Mutations in a minibinder designed against a Bacillaceae ferredoxin subunit

The target was the ferredoxin subunit of a nitrite reductase or ring-hydroxylating dioxygenase from Bacillaceae.

Target sequence: MKEQIVCQTSDIEPGHMMKTTFGKQTILVCRTPDGEFYAFLNQCIHQGAPLDKGMMCGATTAHSKPGDYDYCHHGEIIRCPWHGREFDIKNDGRMLASPDKKIPSFNVRIEDESIIVYK

Starting binder sequence: SVWDNFKGLRFLSERREGDTTIREYIDDDGYKRVFKLRGNRLESEVYLNNKFLYTIYYDVEKLLQ

Here is the predicted structure of the unmutated complex.
Amino acid sequence: MKEQIVCQTSDIEPGHMMKTTFGKQTILVCRTPDGEFYAFLNQCIHQGAPLDKGMMCGATTAHSKPGDYDYCHHGEIIRCPWHGREFDIKNDGRMLASPDKKIPSFNVRIEDESIIVYK
Amino acid sequence: SVWDNFKGLRFLSERREGDTTIREYIDDDGYKRVFKLRGNRLESEVYLNNKFLYTIYYDVEKLLQ
Repeated sequence: MKEQIVCQTSDIEPGHMMKTTFGKQTILVCRTPDGEFYAFLNQCIHQGAPLDKGMMCGATTAHSKPGDYDYCHHGEIIRCPWHGREFDIKNDGRMLASPDKKIPSFNVRIEDESIIVYK
Repeated sequence: SVWDNFKGLRFLSERREGDTTIREYIDDDGYKRVFKLRGNRLESEVYLNNKFLYTIYYDVEKLLQ
């Protein structure tokens, strides 16, 4: 299967995410607060936790230090529900603590009000 | 409680500094998280091998939903 409509834009409010399917795979569709859509495998790399049961949160900038609360990336970080692994939605799902690890991602495009996922 | 969101981590300690509650947790890969709860903001400073990596932040209201 090359591509599939997986949901509608109205199914996901900005700053929210939902579980859906792409072929036989369970996937996570995220909508960042700025309204953009991203798709990942709905499975944390650590122990396979269902990421849709986690949350979208924020992180400080890459140059921040302890006590330097330059808040950014609001709603752009996925936190795994079980062990709190954090993944950067806008950086291809890469783990913040260890960026060589990432949630497998899918390509997304919008056609009218349909969200289309493809590999 | 807000802390129910972090049961998968191993609790190390808790203390208070003024109106801030500070809890330390560690995970099975050795990442230590220093949580600082004050008002409607929870911050999680993440460390590995005593080196600071980044801070995650949460709105307390969203954690209690």

All structures and binding outcomes were computed, not measured, with binding judged from the predicted interfaces.

The first trial mutated the binder's phenylalanine 6 to tyrosine, threonine 55 to valine and tyrosine 58 to leucine, and the variant was predicted to lose affinity. Tyr6 still lay against target Arg79, and Val55, in the fifth strand, kept its backbone pairing with target Thr60. Leu58 retained target Met55 and Cys57 but lost the tyrosine's packing and hydrogen bond with Arg79. The starting design remained the incumbent, the best so far.

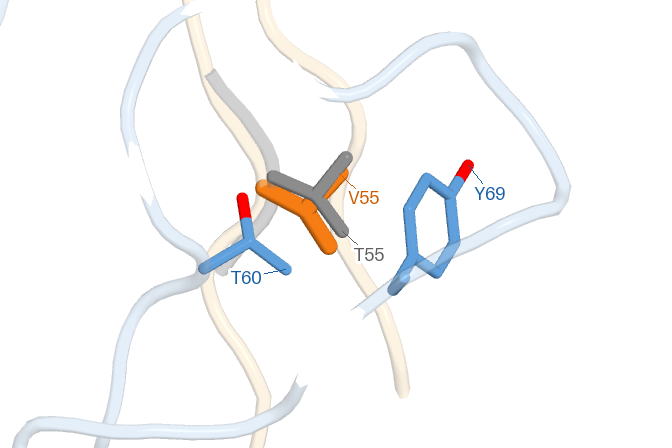
Threonine 55 to valine beside target Thr60 and Tyr69, with the old side chain gray, the new one orange and target residues blue. These views use one predicted model apiece and draw its polar contacts as dashes; the discussion ignores those that don't recur across predictions.

With aspartate 27 to glutamate and phenylalanine 52 to isoleucine, the binder was predicted to bind less tightly than the incumbent. Glu27 preserved the salt bridge to target Arg85. Ile52 lost the ring's packing against target Ser64, Lys65 and Pro66, suggesting that this loop favors a broad side chain.

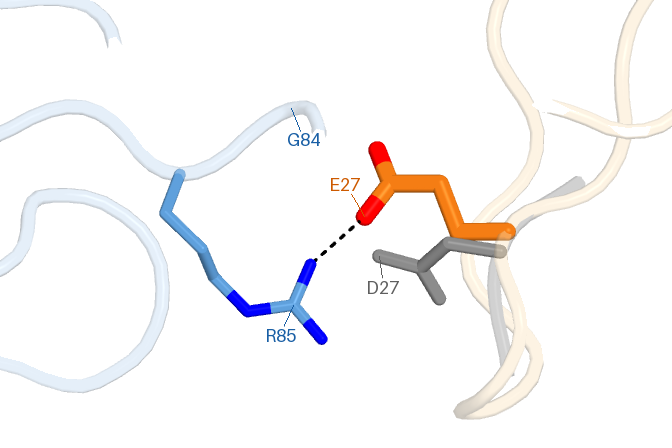
Aspartate 27 to glutamate near target Gly84 and Arg85.

After tyrosine 47 to valine, phenylalanine 52 to arginine and tyrosine 57 to arginine, predicted binding was greatly reduced. No reliable complex emerged. Tyr47 had only grazed the target, whereas Tyr57 had packed against target Gly58, Ala59, Tyr71, Cys72 and His74, a surface that a flexible, charged arginine might cover poorly.

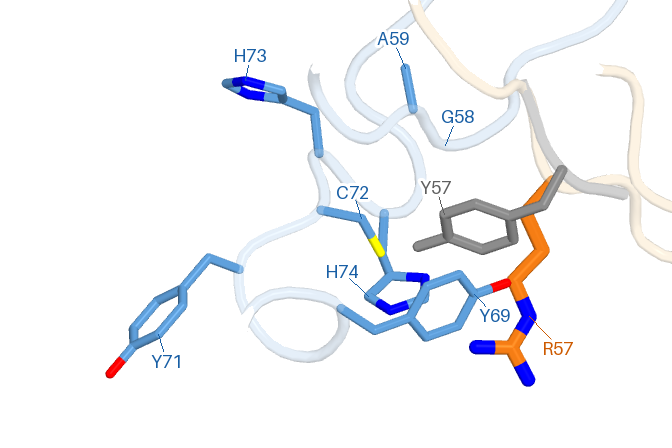
Tyrosine 57 to arginine, with target Gly58, Ala59, Tyr71 and His74.

When lysine 7 to proline and glutamate 45 to asparagine were introduced, the predicted complex was weaker. Pro7 merely brushed the target. In the fourth strand, Glu45 had packed against target Pro66 and hydrogen-bonded to target Tyr69; the shorter, neutral asparagine did neither.

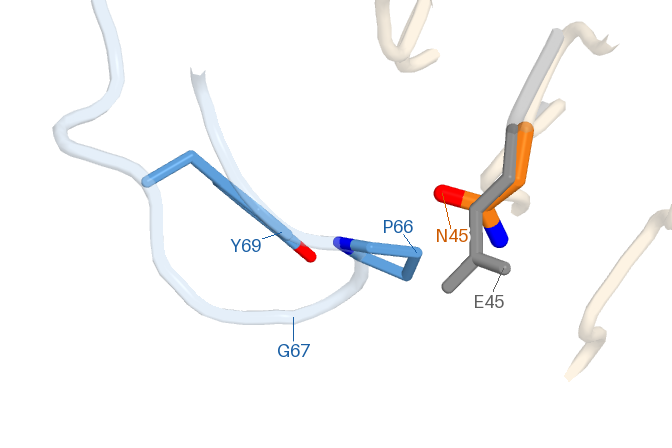
Glutamate 45 to asparagine near target Pro66 and Tyr69.

When aspartate 28 to tyrosine and tyrosine 58 to lysine were modeled, the complex was destabilized. Tyr28 gained contacts with target His46, Gln47 and His83. Lys58 hydrogen-bonded to the backbone of target Met56 but gave up target Met55 and Arg79, and a positive charge may be unwelcome near that arginine.

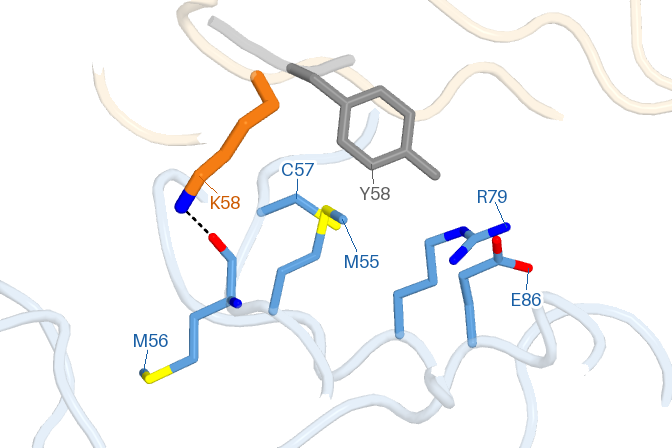
Tyrosine 58 to lysine among target Met55, Met56, Cys57 and Arg79.

With aspartate 27 to alanine and glutamate 43 to aspartate, predicted binding came out about equal to that of the incumbent, which was retained. Ala27 lost the salt bridge to target Arg85, suggesting that it was dispensable here. Asp43, although shorter, still packed against target Tyr69 and Tyr71 and hydrogen-bonded to the latter.

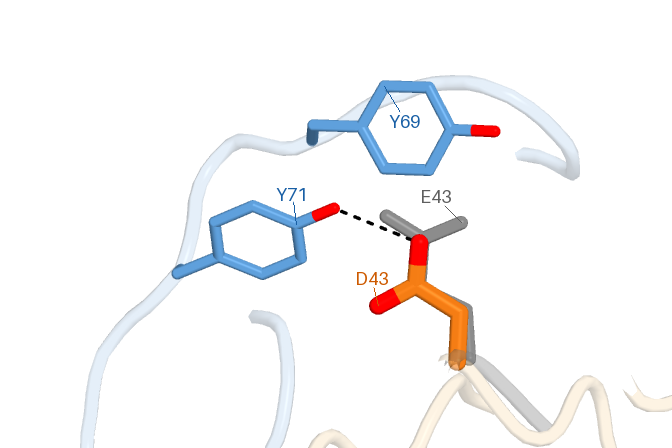
Glutamate 43 to aspartate beside target Tyr69 and Tyr71.

A variant carrying threonine 55 to valine, isoleucine 56 to threonine and tyrosine 58 to leucine was predicted to gain affinity. Ile56 had packed against target Cys57, Ala59 and Glu86, and the threonine hydroxyl now supplied a hydrogen bond to Glu86. Val55 and Leu58 behaved much as in the first trial, which pointed to Thr56 as the useful difference, although position 6 also differed. All three mutations entered the incumbent.

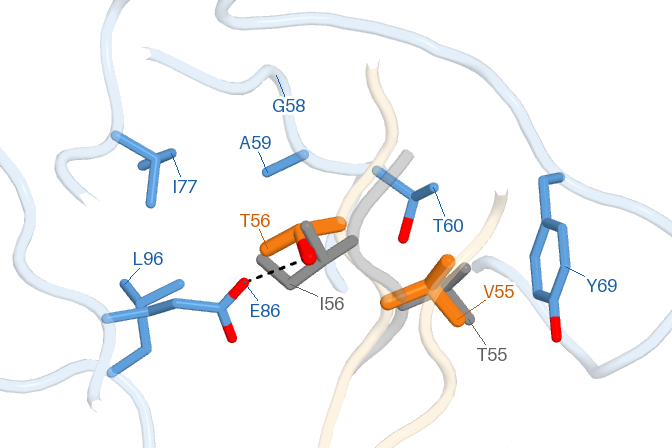
Isoleucine 56 to threonine and threonine 55 to valine, with target Ala59, Thr60, Tyr69 and Glu86.

With aspartate 29 to glycine and glutamate 45 to glutamine, the binder was expected to bind less tightly than this new incumbent. Gly29, in a loop, lost the salt bridge to target Arg85. Gln45 rested against target Pro66 but no longer hydrogen-bonded to target Tyr69, perhaps because an amide is a weaker acceptor than a carboxylate.

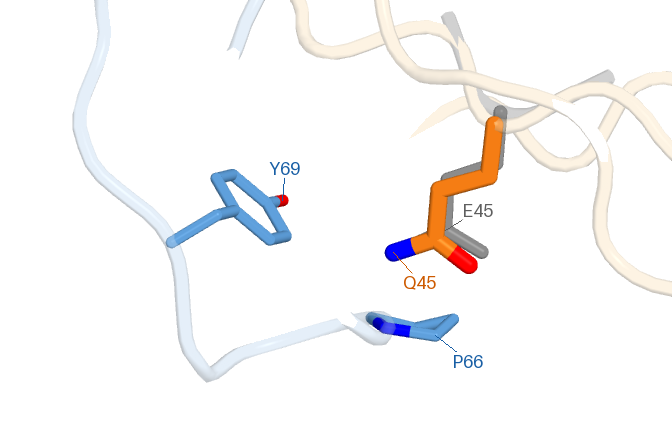
Glutamate 45 to glutamine near target Pro66 and Tyr69.

After aspartate 29 to serine, tyrosine 31 to lysine and glutamate 43 to lysine, predicted binding fell sharply. The variant could not be placed with confidence. The mutations removed an acid paired with target Arg85, a ring against target Ala97 and an acid bonded to target Tyr71, and their effects could not be separated.

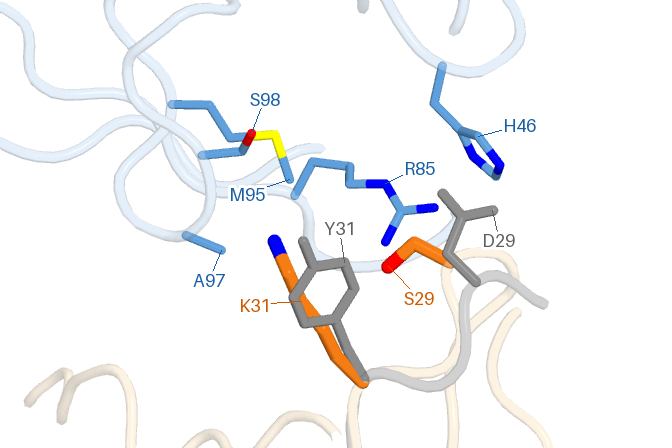
Tyrosine 31 to lysine and aspartate 29 to serine, laid onto the incumbent's pose near target His46, Arg85 and Ala97.

Introducing glycine 8 to glutamine and aspartate 27 to tryptophan made the predicted complex weaker. Gln8 packed against target Trp82 but lost the glycine's backbone hydrogen bond to target His83. Trp27 traded the salt bridge with target Arg85 for packing on Arg85 and His83. Because alanine had been tolerated at 27, added bulk or the loss of glycine seemed likelier causes than the missing charge.

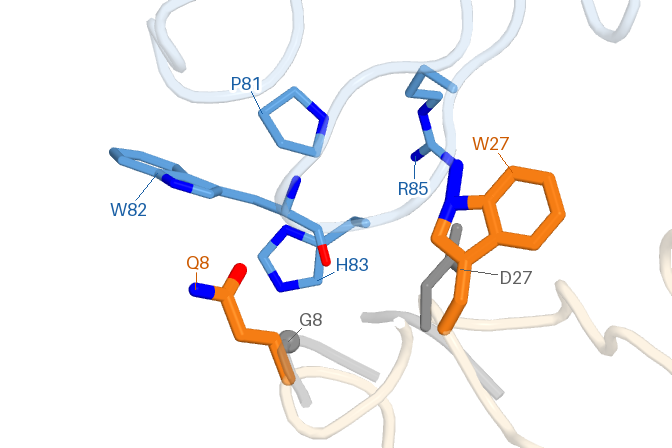
Aspartate 27 to tryptophan and glycine 8 to glutamine, with target Trp82, His83 and Arg85.

When arginine 33 to glutamate and glutamate 43 to aspartate were modeled, the complex was stabilized. In the third strand, Arg33 had hydrogen-bonded to the backbone of target Gly84 while lying near the positive target Arg85. Glu33 instead formed a salt bridge with target Arg79, though it approached the negative target Glu86. Asp43 kept its tyrosine contacts, and binder Tyr31 took over the bond to Gly84. Both mutations were carried forward, with neither contribution isolated.

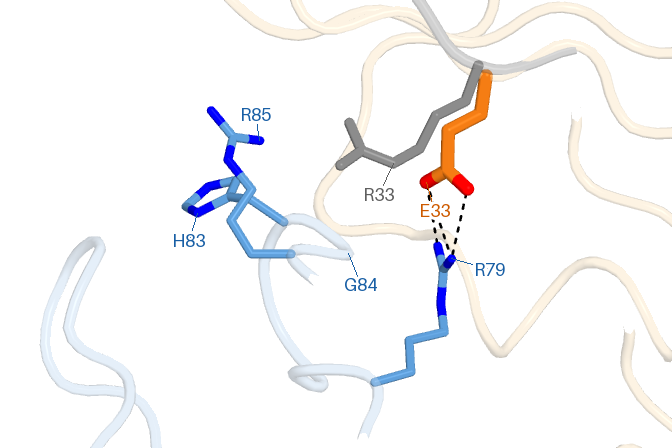
Arginine 33 to glutamate near target Arg79, Gly84 and Arg85.

With tyrosine 54 to asparagine and threonine 56 to valine, predicted binding came out far weaker than for the incumbent. Asn54 lost the ring's packing on target Leu96 and Ala97, and neither new residue hydrogen-bonded to target Glu86 as its predecessor had. Valine resembles threonine in shape but lacks the hydroxyl, so an unsatisfied Glu86 plausibly contributed.

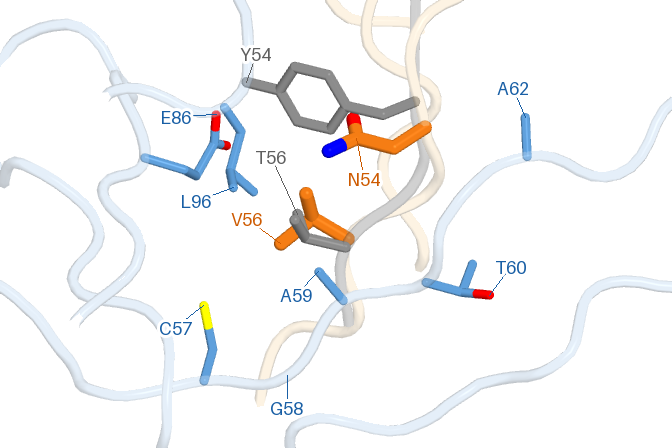
Threonine 56 to valine and tyrosine 54 to asparagine, with target Cys57, Glu86 and Leu96.

A variant combining glutamate 33 to phenylalanine, threonine 56 to alanine and leucine 58 to phenylalanine was predicted to lose much of its affinity. No dependable pose was obtained. The nonpolar replacements could supply neither the salt bridge to target Arg79 nor the hydrogen bond to target Glu86, which may explain the loss.

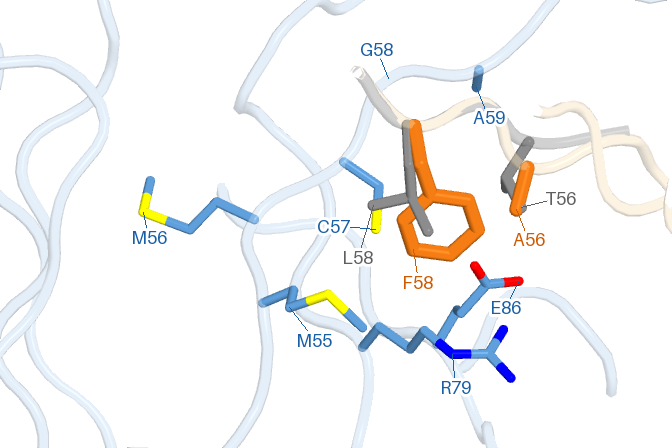
Threonine 56 to alanine and leucine 58 to phenylalanine, laid onto the incumbent's pose near target Met55, Cys57, Arg79 and Glu86.

With glutamate 33 to threonine, phenylalanine 35 to glutamate and tyrosine 57 to tryptophan, the binder was predicted to bind far less tightly. Thr33 lost the salt bridge to target Arg79, and Glu35 made no lasting contact. Trp57 kept the tyrosine's contacts, but binder Val55 lost its backbone pairing with target Thr60, possibly because the larger ring shifted the strand.

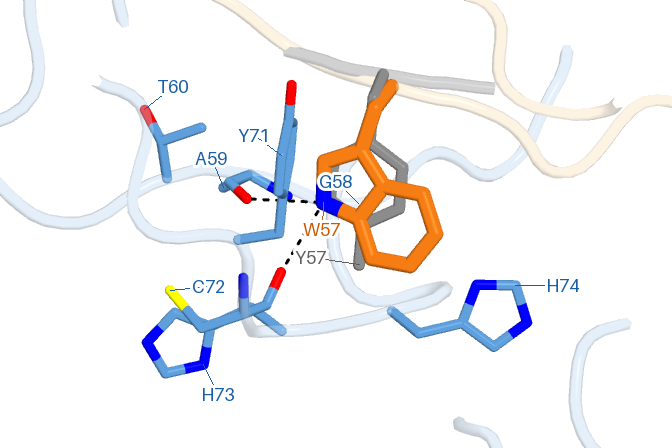
Tyrosine 57 to tryptophan among target Gly58, Ala59, Tyr71 and His74.

After tryptophan 3 to phenylalanine, aspartate 29 to asparagine and leucine 58 to phenylalanine, predicted binding was reduced. Position 3 made no persistent contact either way, and Phe58 added packing against target Arg79. Asn29, similar in size to aspartate but uncharged, lost both the salt bridge to target Arg85 and a hydrogen bond to target His46, a plausible source of the decline.

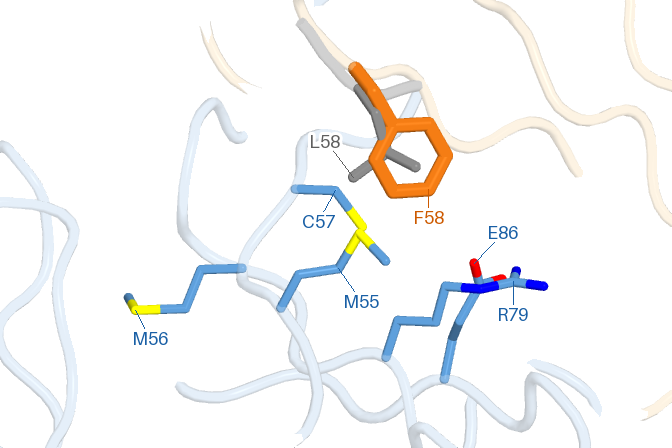
Leucine 58 to phenylalanine beside target Met55, Cys57 and Arg79.

When phenylalanine 6 to tyrosine and glutamate 33 to arginine were introduced, the predicted complex was tighter. Phe6 had only packed on target Arg79; Tyr6 also hydrogen-bonded to it and reached target Pro81, while binder Lys7 and Gly8 formed backbone bonds with target Trp82. Arg33 exchanged the salt bridge to Arg79 for one to target Glu86 and regained target Gly84. Both mutations joined the incumbent. Since the opposite swap at 33 had also accompanied a predicted gain, the preferred charge probably depended on surrounding residues.

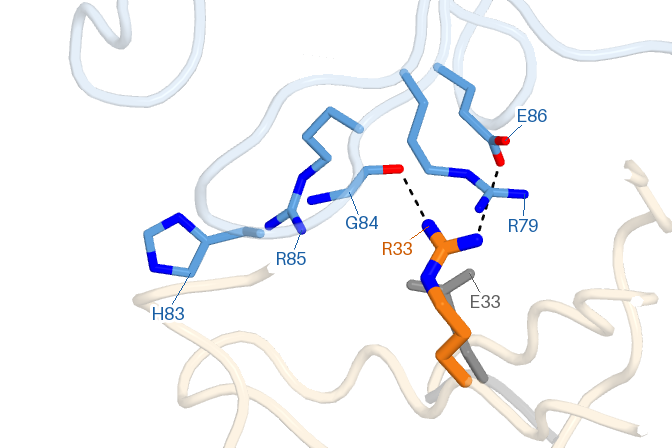
Glutamate 33 to arginine near target Arg79, Gly84, Arg85 and Glu86.

When tyrosine 6 to phenylalanine and serine 44 to leucine were modeled, the complex was strongly destabilized. Lacking the hydroxyl, Phe6 lost the hydrogen bond to target Arg79 and most of its packing, and binder Lys7 left target Trp82. Leu44 only skimmed the target, but an effect of its bulk could not be excluded.

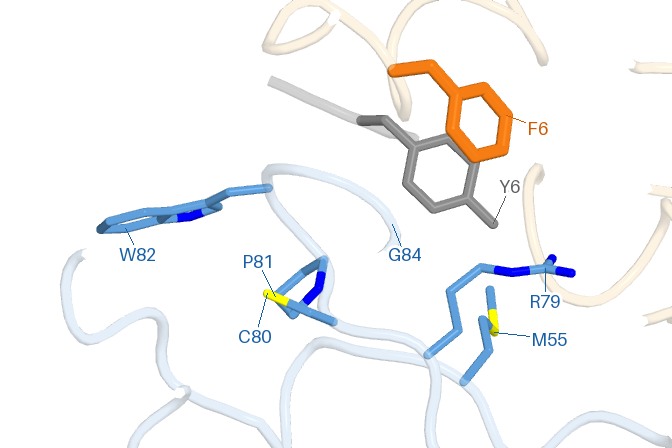
Tyrosine 6 to phenylalanine near target Arg79, Pro81 and Trp82.

The best design overall came from the sixteenth trial and was predicted to bind far better than the start. It carried Tyr6, Asp43, Val55, Thr56 and Leu58, with position 33 restored to arginine.

Final binder sequence: SVWDNYKGLRFLSERREGDTTIREYIDDDGYKRVFKLRGNRLDSEVYLNNKFLYVTYLDVEKLLQ

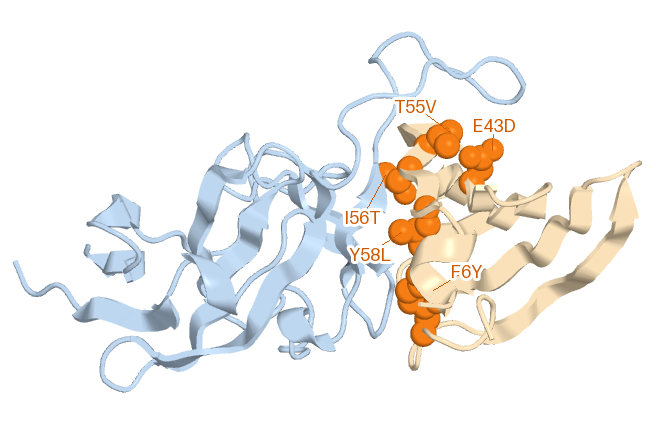
The final complex, with the target pale blue, the binder pale orange and side chains that differ from the start as orange spheres.

The predictions favored a binder whose fifth strand paired with target Gly58 and Thr60 through the backbones of positions 57 and 55. Along that strand, they favored aromatic rings at 52, 54 and 57, against target Pro66, Leu96 and Tyr71 respectively, hydroxyls at 54 and 56 for target Glu86, and leucine at 58 against target Met55 and Cys57. Elsewhere they favored acids at 29, 43 and 45, facing target Arg85, Tyr71 and Tyr69 respectively, and tyrosine at 6 for target Arg79, together with arginine at 33 for Glu86. Mutations to avoid, with the caveat that all were tested in combinations, included removing those acids or rings, stripping the hydroxyl from 56, placing an uncharged residue at 33 and putting a positive charge at 57 or 58.